# Engineering a minibinder against a RuvB-like helicase

Target, a Holliday junction DNA helicase RuvB-like protein from Pseudomonadota: MTAQLAFDLPARASLRREDFFASPANAMALATLEAGGWPLDKLLLIGPPGSGKTHLAHIWAARAGATLLEAAALGQTDVDARATGPVVLEDAATVAGDARAETALFHLHNRLAERRLPFLMTAATPPRDWGIRLPDLLSRMQGTALTRIEPPDDALLSAVLVKQFSDRQIAVPPALIPWLVARMGRSLAEARNLVADLDALALARGVPISRTLAAEVLDSA

Starting binder, 63 residues: MPSEEELKKKAFELLPEDAKITYKRIKRAGNTGMLELFLKIQRPAFKAFDVDSYEIMVRLMSA

Here is the predicted structure of the unmutated complex.
Amino acid sequence: MTAQLAFDLPARASLRREDFFASPANAMALATLEAGGWPLDKLLLIGPPGSGKTHLAHIWAARAGATLLEAAALGQTDVDARATGPVVLEDAATVAGDARAETALFHLHNRLAERRLPFLMTAATPPRDWGIRLPDLLSRMQGTALTRIEPPDDALLSAVLVKQFSDRQIAVPPALIPWLVARMGRSLAEARNLVADLDALALARGVPISRTLAAEVLDSA
Amino acid sequence: MPSEEELKKKAFELLPEDAKITYKRIKRAGNTGMLELFLKIQRPAFKAFDVDSYEIMVRLMSA
């Protein structure tokens, strides 16, 4: 019995379904993951750091029963033993320039393809930008269908800021939210870090979080 | 025509799961302005509502 990516599968501790906000920035990627049946059974999910690509990949892995692999460790992994079901390879670009990791990825790819098993990879950039040295691996990666998560839009950044302040039980003026969004980077991680930095500074100074305090945090690079 | 309670219940059910948690926390804190902002942030979840129903929903959910 196969459910759609309706986010009803059990979540992993820090990357649970209930912590994921759907938005226009991730809608196409969500639809592509949900549809399945990817060209040649492989898909590359591309998004900048902080876009939520790892969160989406973990949600898909939980639904598909996939093994999660880190590319940084791939050269030390028995890929034949791991190619027995669907696979997620996170941060795939990190194999580039490491001959053992590149060879391991090439073999993993071939074994999954032979067995018609789904292969989801994540990266920040397309394969031509990774610096792959093994020509056969580059060819295979360039033949992989891509789906993209866009940088977070204003609505998504706003929702995460509101959630972060709410989770910490911190009252802030509602007008602070769009003020911060207009002045911060387009990263979910930066949104979380900004709230943490504001909380810490407010505590250290014994004052409530305000636009004035937020301006100090943003100015102190 | 749906009652105010039916509209409110339907609207809450449309929120993403994590948005439900955040909504409840803001509501418990009594922060009406933040509730209005948060519901407007979640507008794509309510695109099936016509404009009049959406505006009524925001008032009811923020009260």

The starting site was largely helical. The binder's second helix laid M34, L37, F38 and I41 against a mostly nonpolar target surface formed by A155, S158, A159, V162, P174 and I177. Its first helix reached target E18, F21, K163, S166 and D167. All structures and effects on binding described here came from computer prediction, and none was measured.

## Mutant 1: R25N and I26Y

Binder R25 lay against target S166 and formed a salt bridge with D167, while I26 grazed target V162 and S166. The pair of replacements was predicted to be harmful, and the binder could not be placed reliably. Asparagine cannot make the salt bridge, and tyrosine may have been too bulky.

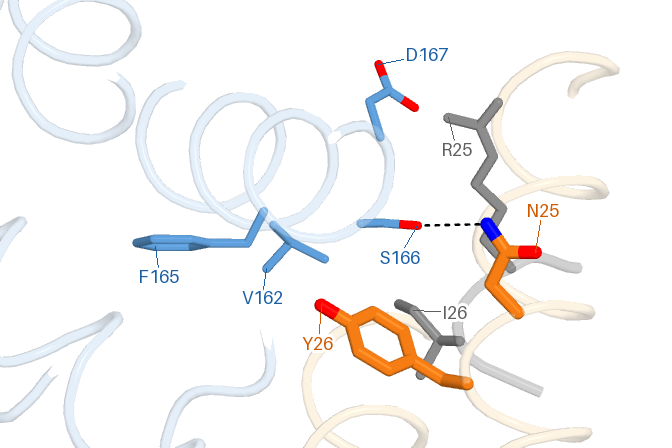
R25N and I26Y near target V162, F165, S166 and D167, with old side chains gray, new ones orange and target residues blue. Each close-up shows one of several predicted models, with close polar atoms joined by dashes; a bond that most other predictions lack is treated as absent in the text.

## Mutant 2: D18K and I41V

In the starting design, D18 touched target E18 and F21, and I41 covered target A155, S158 and A159. Predicted affinity decreased, and the binding geometry became uncertain. The charge reversal or the smaller hydrophobic side chain could have been responsible.

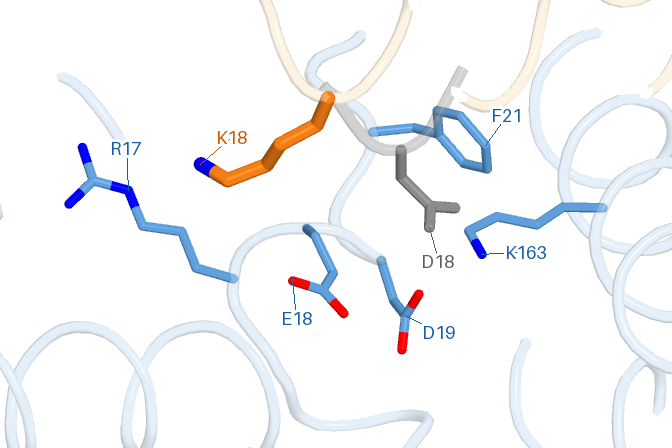
D18K near target R17, E18, D19, F21 and K163.

## Mutant 3: E5K and N31D

Binder E5 had no consistent partner, and N31, in a loop, brushed target V172 and P174. The mutant was computed to be unfavorable, with no dependable docking arrangement. Such sparse original contacts did not explain the loss.

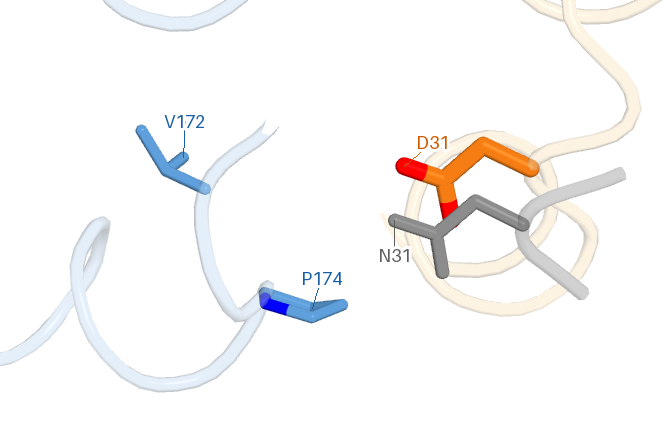
N31D beside target V172 and P174.

## Mutant 4: R25Y and I41A

These replacements altered the binder's link to target S166 and D167 and its contact with A155, S158 and A159. They were expected to hurt, and the complex was poorly defined. Tyrosine lacks the positive charge and alanine fills much less space, so two interactions may have weakened at once.

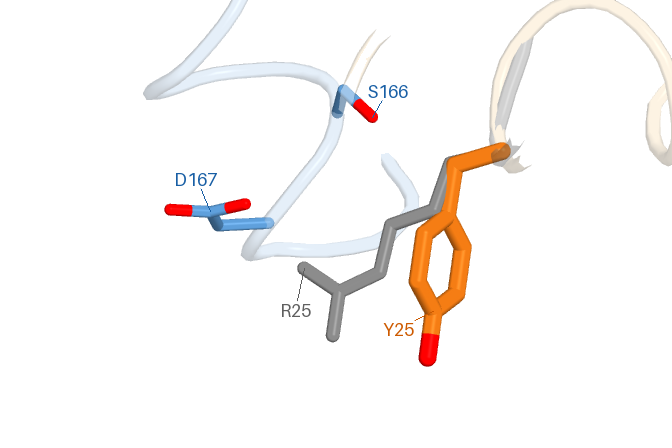
R25Y near target S166 and D167, superimposed on the parent complex.

## Mutant 5: D18R and R25K

Binder D18 adjoined target E18 and F21, and R25 paired with target D167. The combination was predicted to be damaging, leaving the binder's position unresolved. Lysine preserved the charge at 25, so suspicion fell on the reversal at 18, close to the positively charged target R17.

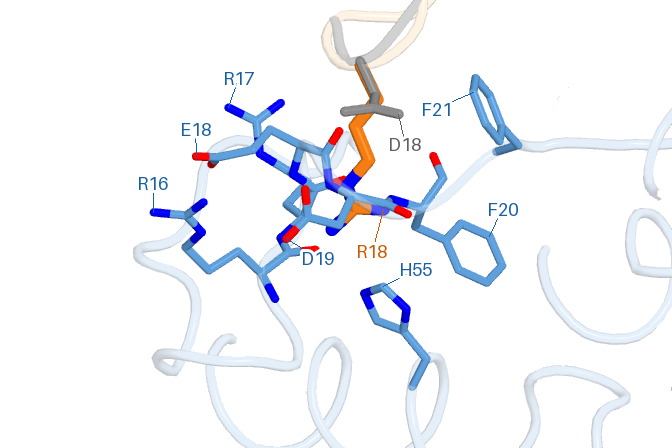
D18R near target R16 through F21 and H55, superimposed on the parent complex.

## Mutant 6: E17Q and L37R

Binder E17 only skimmed target E18, whereas L37 rested on target P174 and I177. Predicted affinity fell, and no trustworthy complex emerged. A charged arginine was probably a poor match for that nonpolar patch, although E17Q may have contributed.

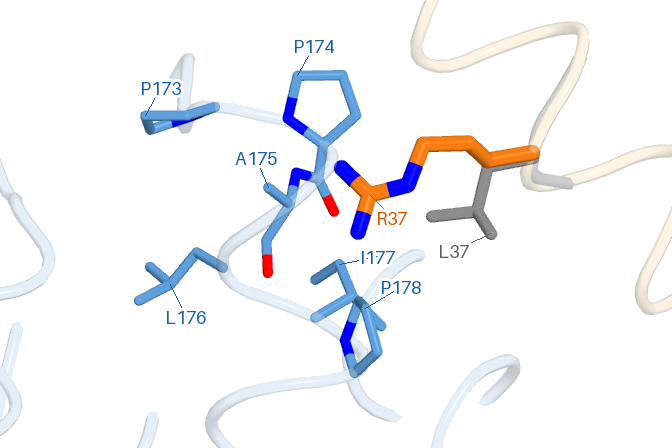
L37R near target P173 through P178, superimposed on the parent complex.

## Mutant 7: M34I and L37F

Both original residues contacted target P174 and I177, and M34 also reached V162. The replacements were computed to be unfavorable, again without a clear binding mode. Both remained hydrophobic, which suggested that shape mattered: branched isoleucine and rigid phenylalanine may fit less readily here.

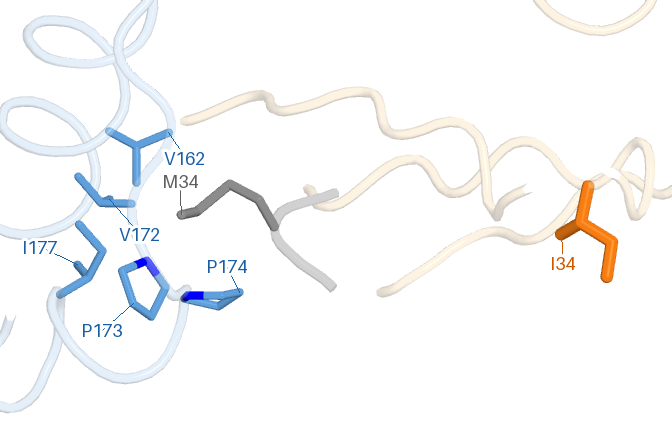
M34I near target V162, V172, P173, P174 and I177, superimposed on the parent complex.

## Mutant 8: P16L and S62D

Neither P16, in the binder's first helix, nor S62, in its third, made lasting contact with the target. The mutant was predicted to be highly advantageous and became the best design so far.

The new side chains also stayed off the target, but the binder shifted. Its M1, P2 and L7 gained contacts with target P39, A35 and M28, respectively. Proline disrupts helical hydrogen bonding, so leucine may have let the first helix settle along the target, though the effect of S62D was not separated.

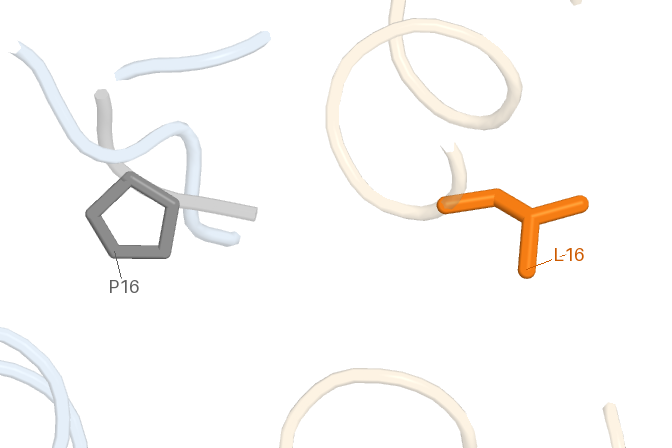
P16L, with the preceding binder superimposed on the mutant complex and no target residue near enough to draw.

## Mutant 9: K8R and T22I

With P16L and S62D carried forward, binder K8 grazed target M28 and T22 touched target K163. The replacements were predicted to be harmless but offered no clear gain, and were not kept. R8 pressed against target M28 and I22 added target F21, while binder R25 lost its packing against D167. These changes may have offset one another.

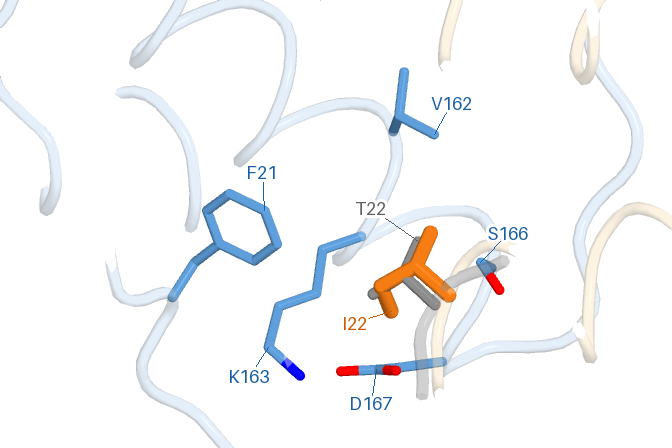
T22I near target F21, V162, K163, S166 and D167.

## Mutant 10: L7I and D18L

Binder L7 lay against target M28 and A31. In the shifted complex, D18 formed a salt bridge with target R17, touched F21 and A22, and hydrogen-bonded to the A22 backbone. Predicted affinity decreased sharply.

I7 kept both partners, but L18 retained only a nonpolar contact with target A22. Other contacts rearranged: binder E17 gained a salt bridge to target R17, and binder K10 lost one to target E34. The likeliest cause of the decline was the missing carboxylate at 18, whose polar bonds leucine cannot reproduce.

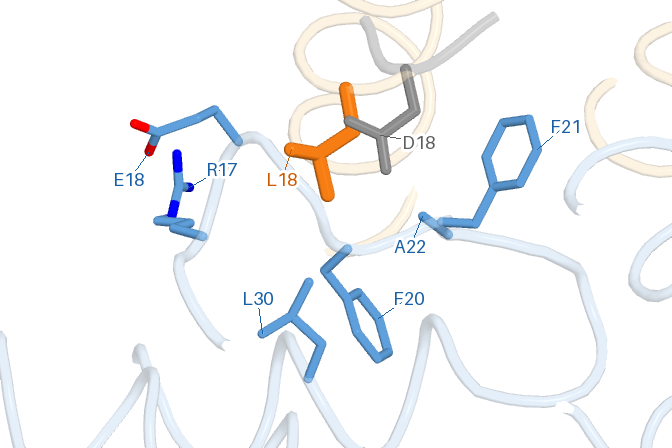
D18L near target R17, E18, F20, F21, A22 and L30.

## Mutant 11: L14Y and R25K

Binder L14 sat against target L30 and A31, while R25 touched target S166 and bridged to D167. This pair was predicted to be helpful and joined P16L and S62D in the best design so far.

Y14 kept both contacts and extended to target E34, and K25 preserved the salt bridge. Binder K10 lost its bridge to target E34, and T22 loosened from target K163. The larger ring plausibly covered more of the target helix, but neither replacement was tested alone.

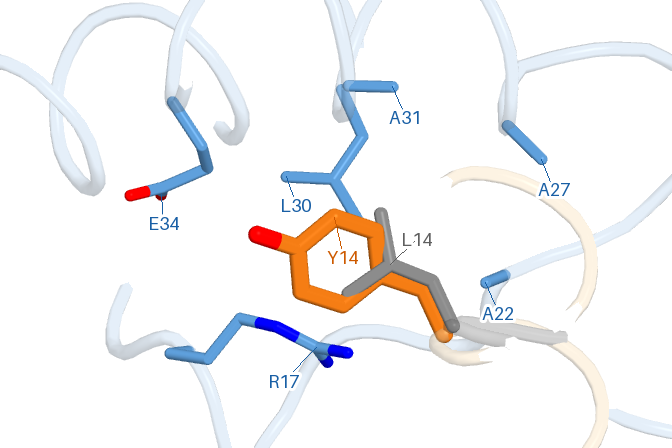
L14Y near target R17, A22, A27, L30, A31 and E34.

## Mutant 12: I26V and F38K

Binder I26 and F38 both contacted target V162, and F38 also met target F21. The mutant was predicted to be severely damaging, and its placement became unreliable. Putting a charge between two hydrophobic residues was the probable cause, perhaps compounded by the shorter valine.

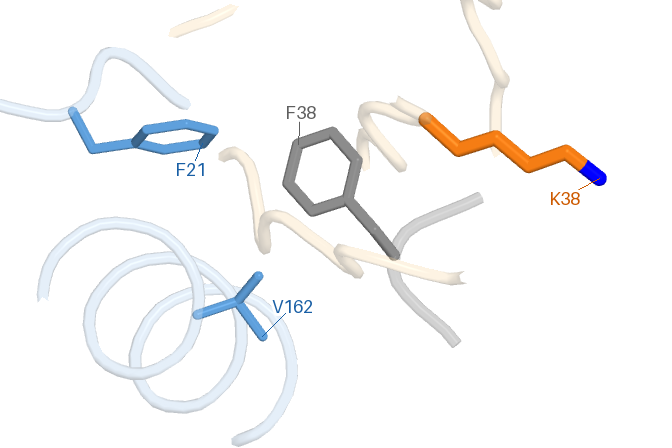
F38K near target F21 and V162, superimposed on the parent complex.

## Mutant 13: Y14F and T22I

Binder Y14 contacted target L30, A31 and E34, while T22 lightly touched target F21, V162, K163 and S166. The replacements were expected to hurt and were dropped.

F14 kept the same partners, and I22 settled against target F21 and K163. Binder L15 gained target A22, but K25 lost its packing against target S166. Because T22I had seemed tolerable in mutant 9, the tyrosine hydroxyl may have mattered, although the backgrounds differed.

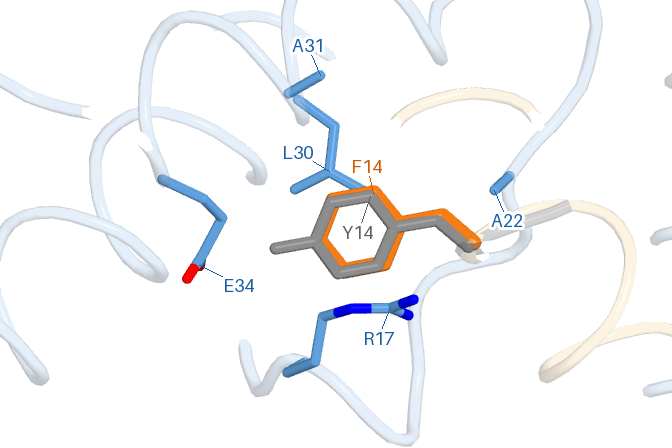
Y14F near target R17, A22, L30, A31 and E34.

## Mutant 14: G33Q and Q42G

In the binder's second helix, G33 brushed target P174 and Q42 leaned on target F21. The pair was computed to be strongly unfavorable, and no convincing complex formed. Glycine at 42 removed a contacting side chain and may have destabilized the helix, while glutamine at 33 may have crowded target P174.

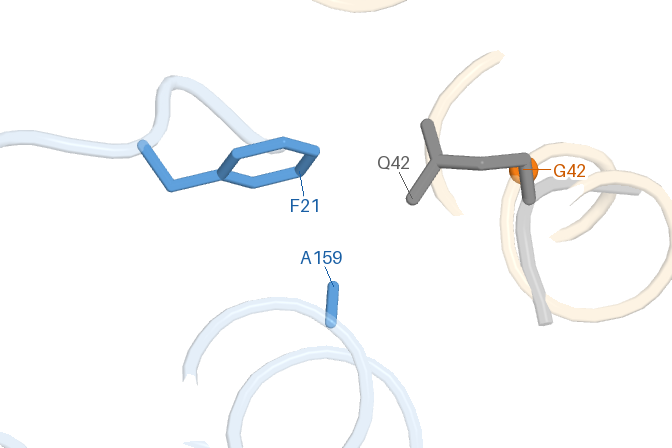
Q42G near target F21 and A159, superimposed on the parent complex.

## Mutant 15: E4R and E17D

Binder E4 made marginal contact with target M28, and E17 formed a salt bridge with target R17. Predicted affinity decreased. R4 remained marginal, and D17 had no stable partner, probably because aspartate, one carbon shorter, could not reach the arginine.

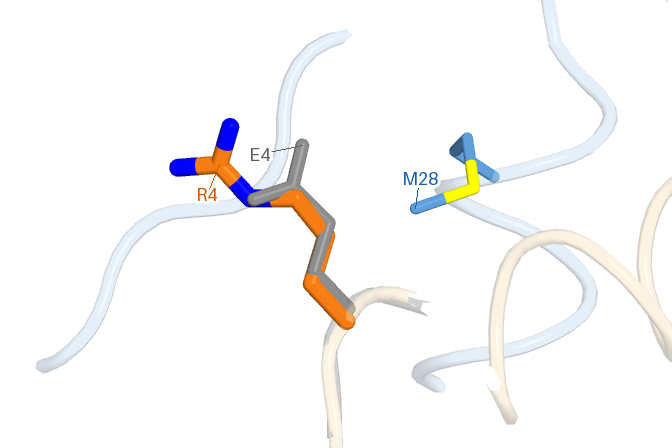
E4R beside target M28.

## What the predictions favored

Mutant 11, carrying L14Y, P16L, R25K and S62D, was the best overall. Its predicted binding was far better than that of the starting design, and its interface was modeled with confidence.

Final sequence: MPSEEELKKKAFEYLLEDAKITYKKIKRAGNTGMLELFLKIQRPAFKAFDVDSYEIMVRLMDA

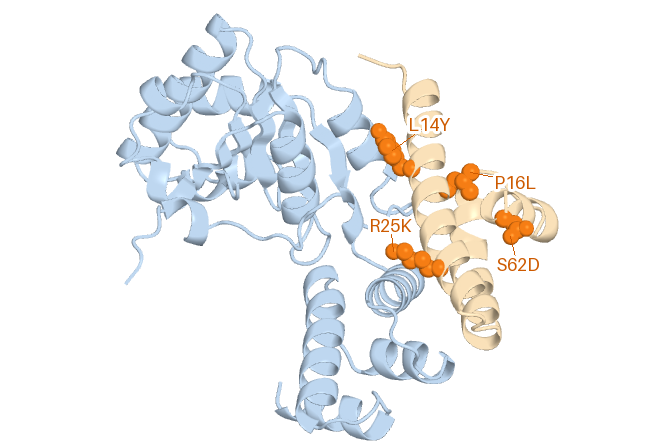
The final complex, with the target pale blue, the binder pale orange and side chains that differ from the start as orange spheres.

Because replacements came in pairs, preferences at single positions remained inferences. The predictions favored a proline-free stretch around binder position 16, with L7, A11 and L15 along the target surface from S23 to A31, and tyrosine at 14 facing target L30, A31 and E34. They favored glutamate at 17 and aspartate at 18 opposite target R17, and a positive side chain at 25 opposite target D167.

Around target F21, A159, V162, P174 and I177, the preferred binder residues were the original hydrophobic I26, M34, L37, F38 and I41, with Q42 alongside. The changes to avoid were adding charge to this cluster, shrinking or reshaping its side chains, placing glycine at 42, and shortening or removing the acidic side chains that faced target R17.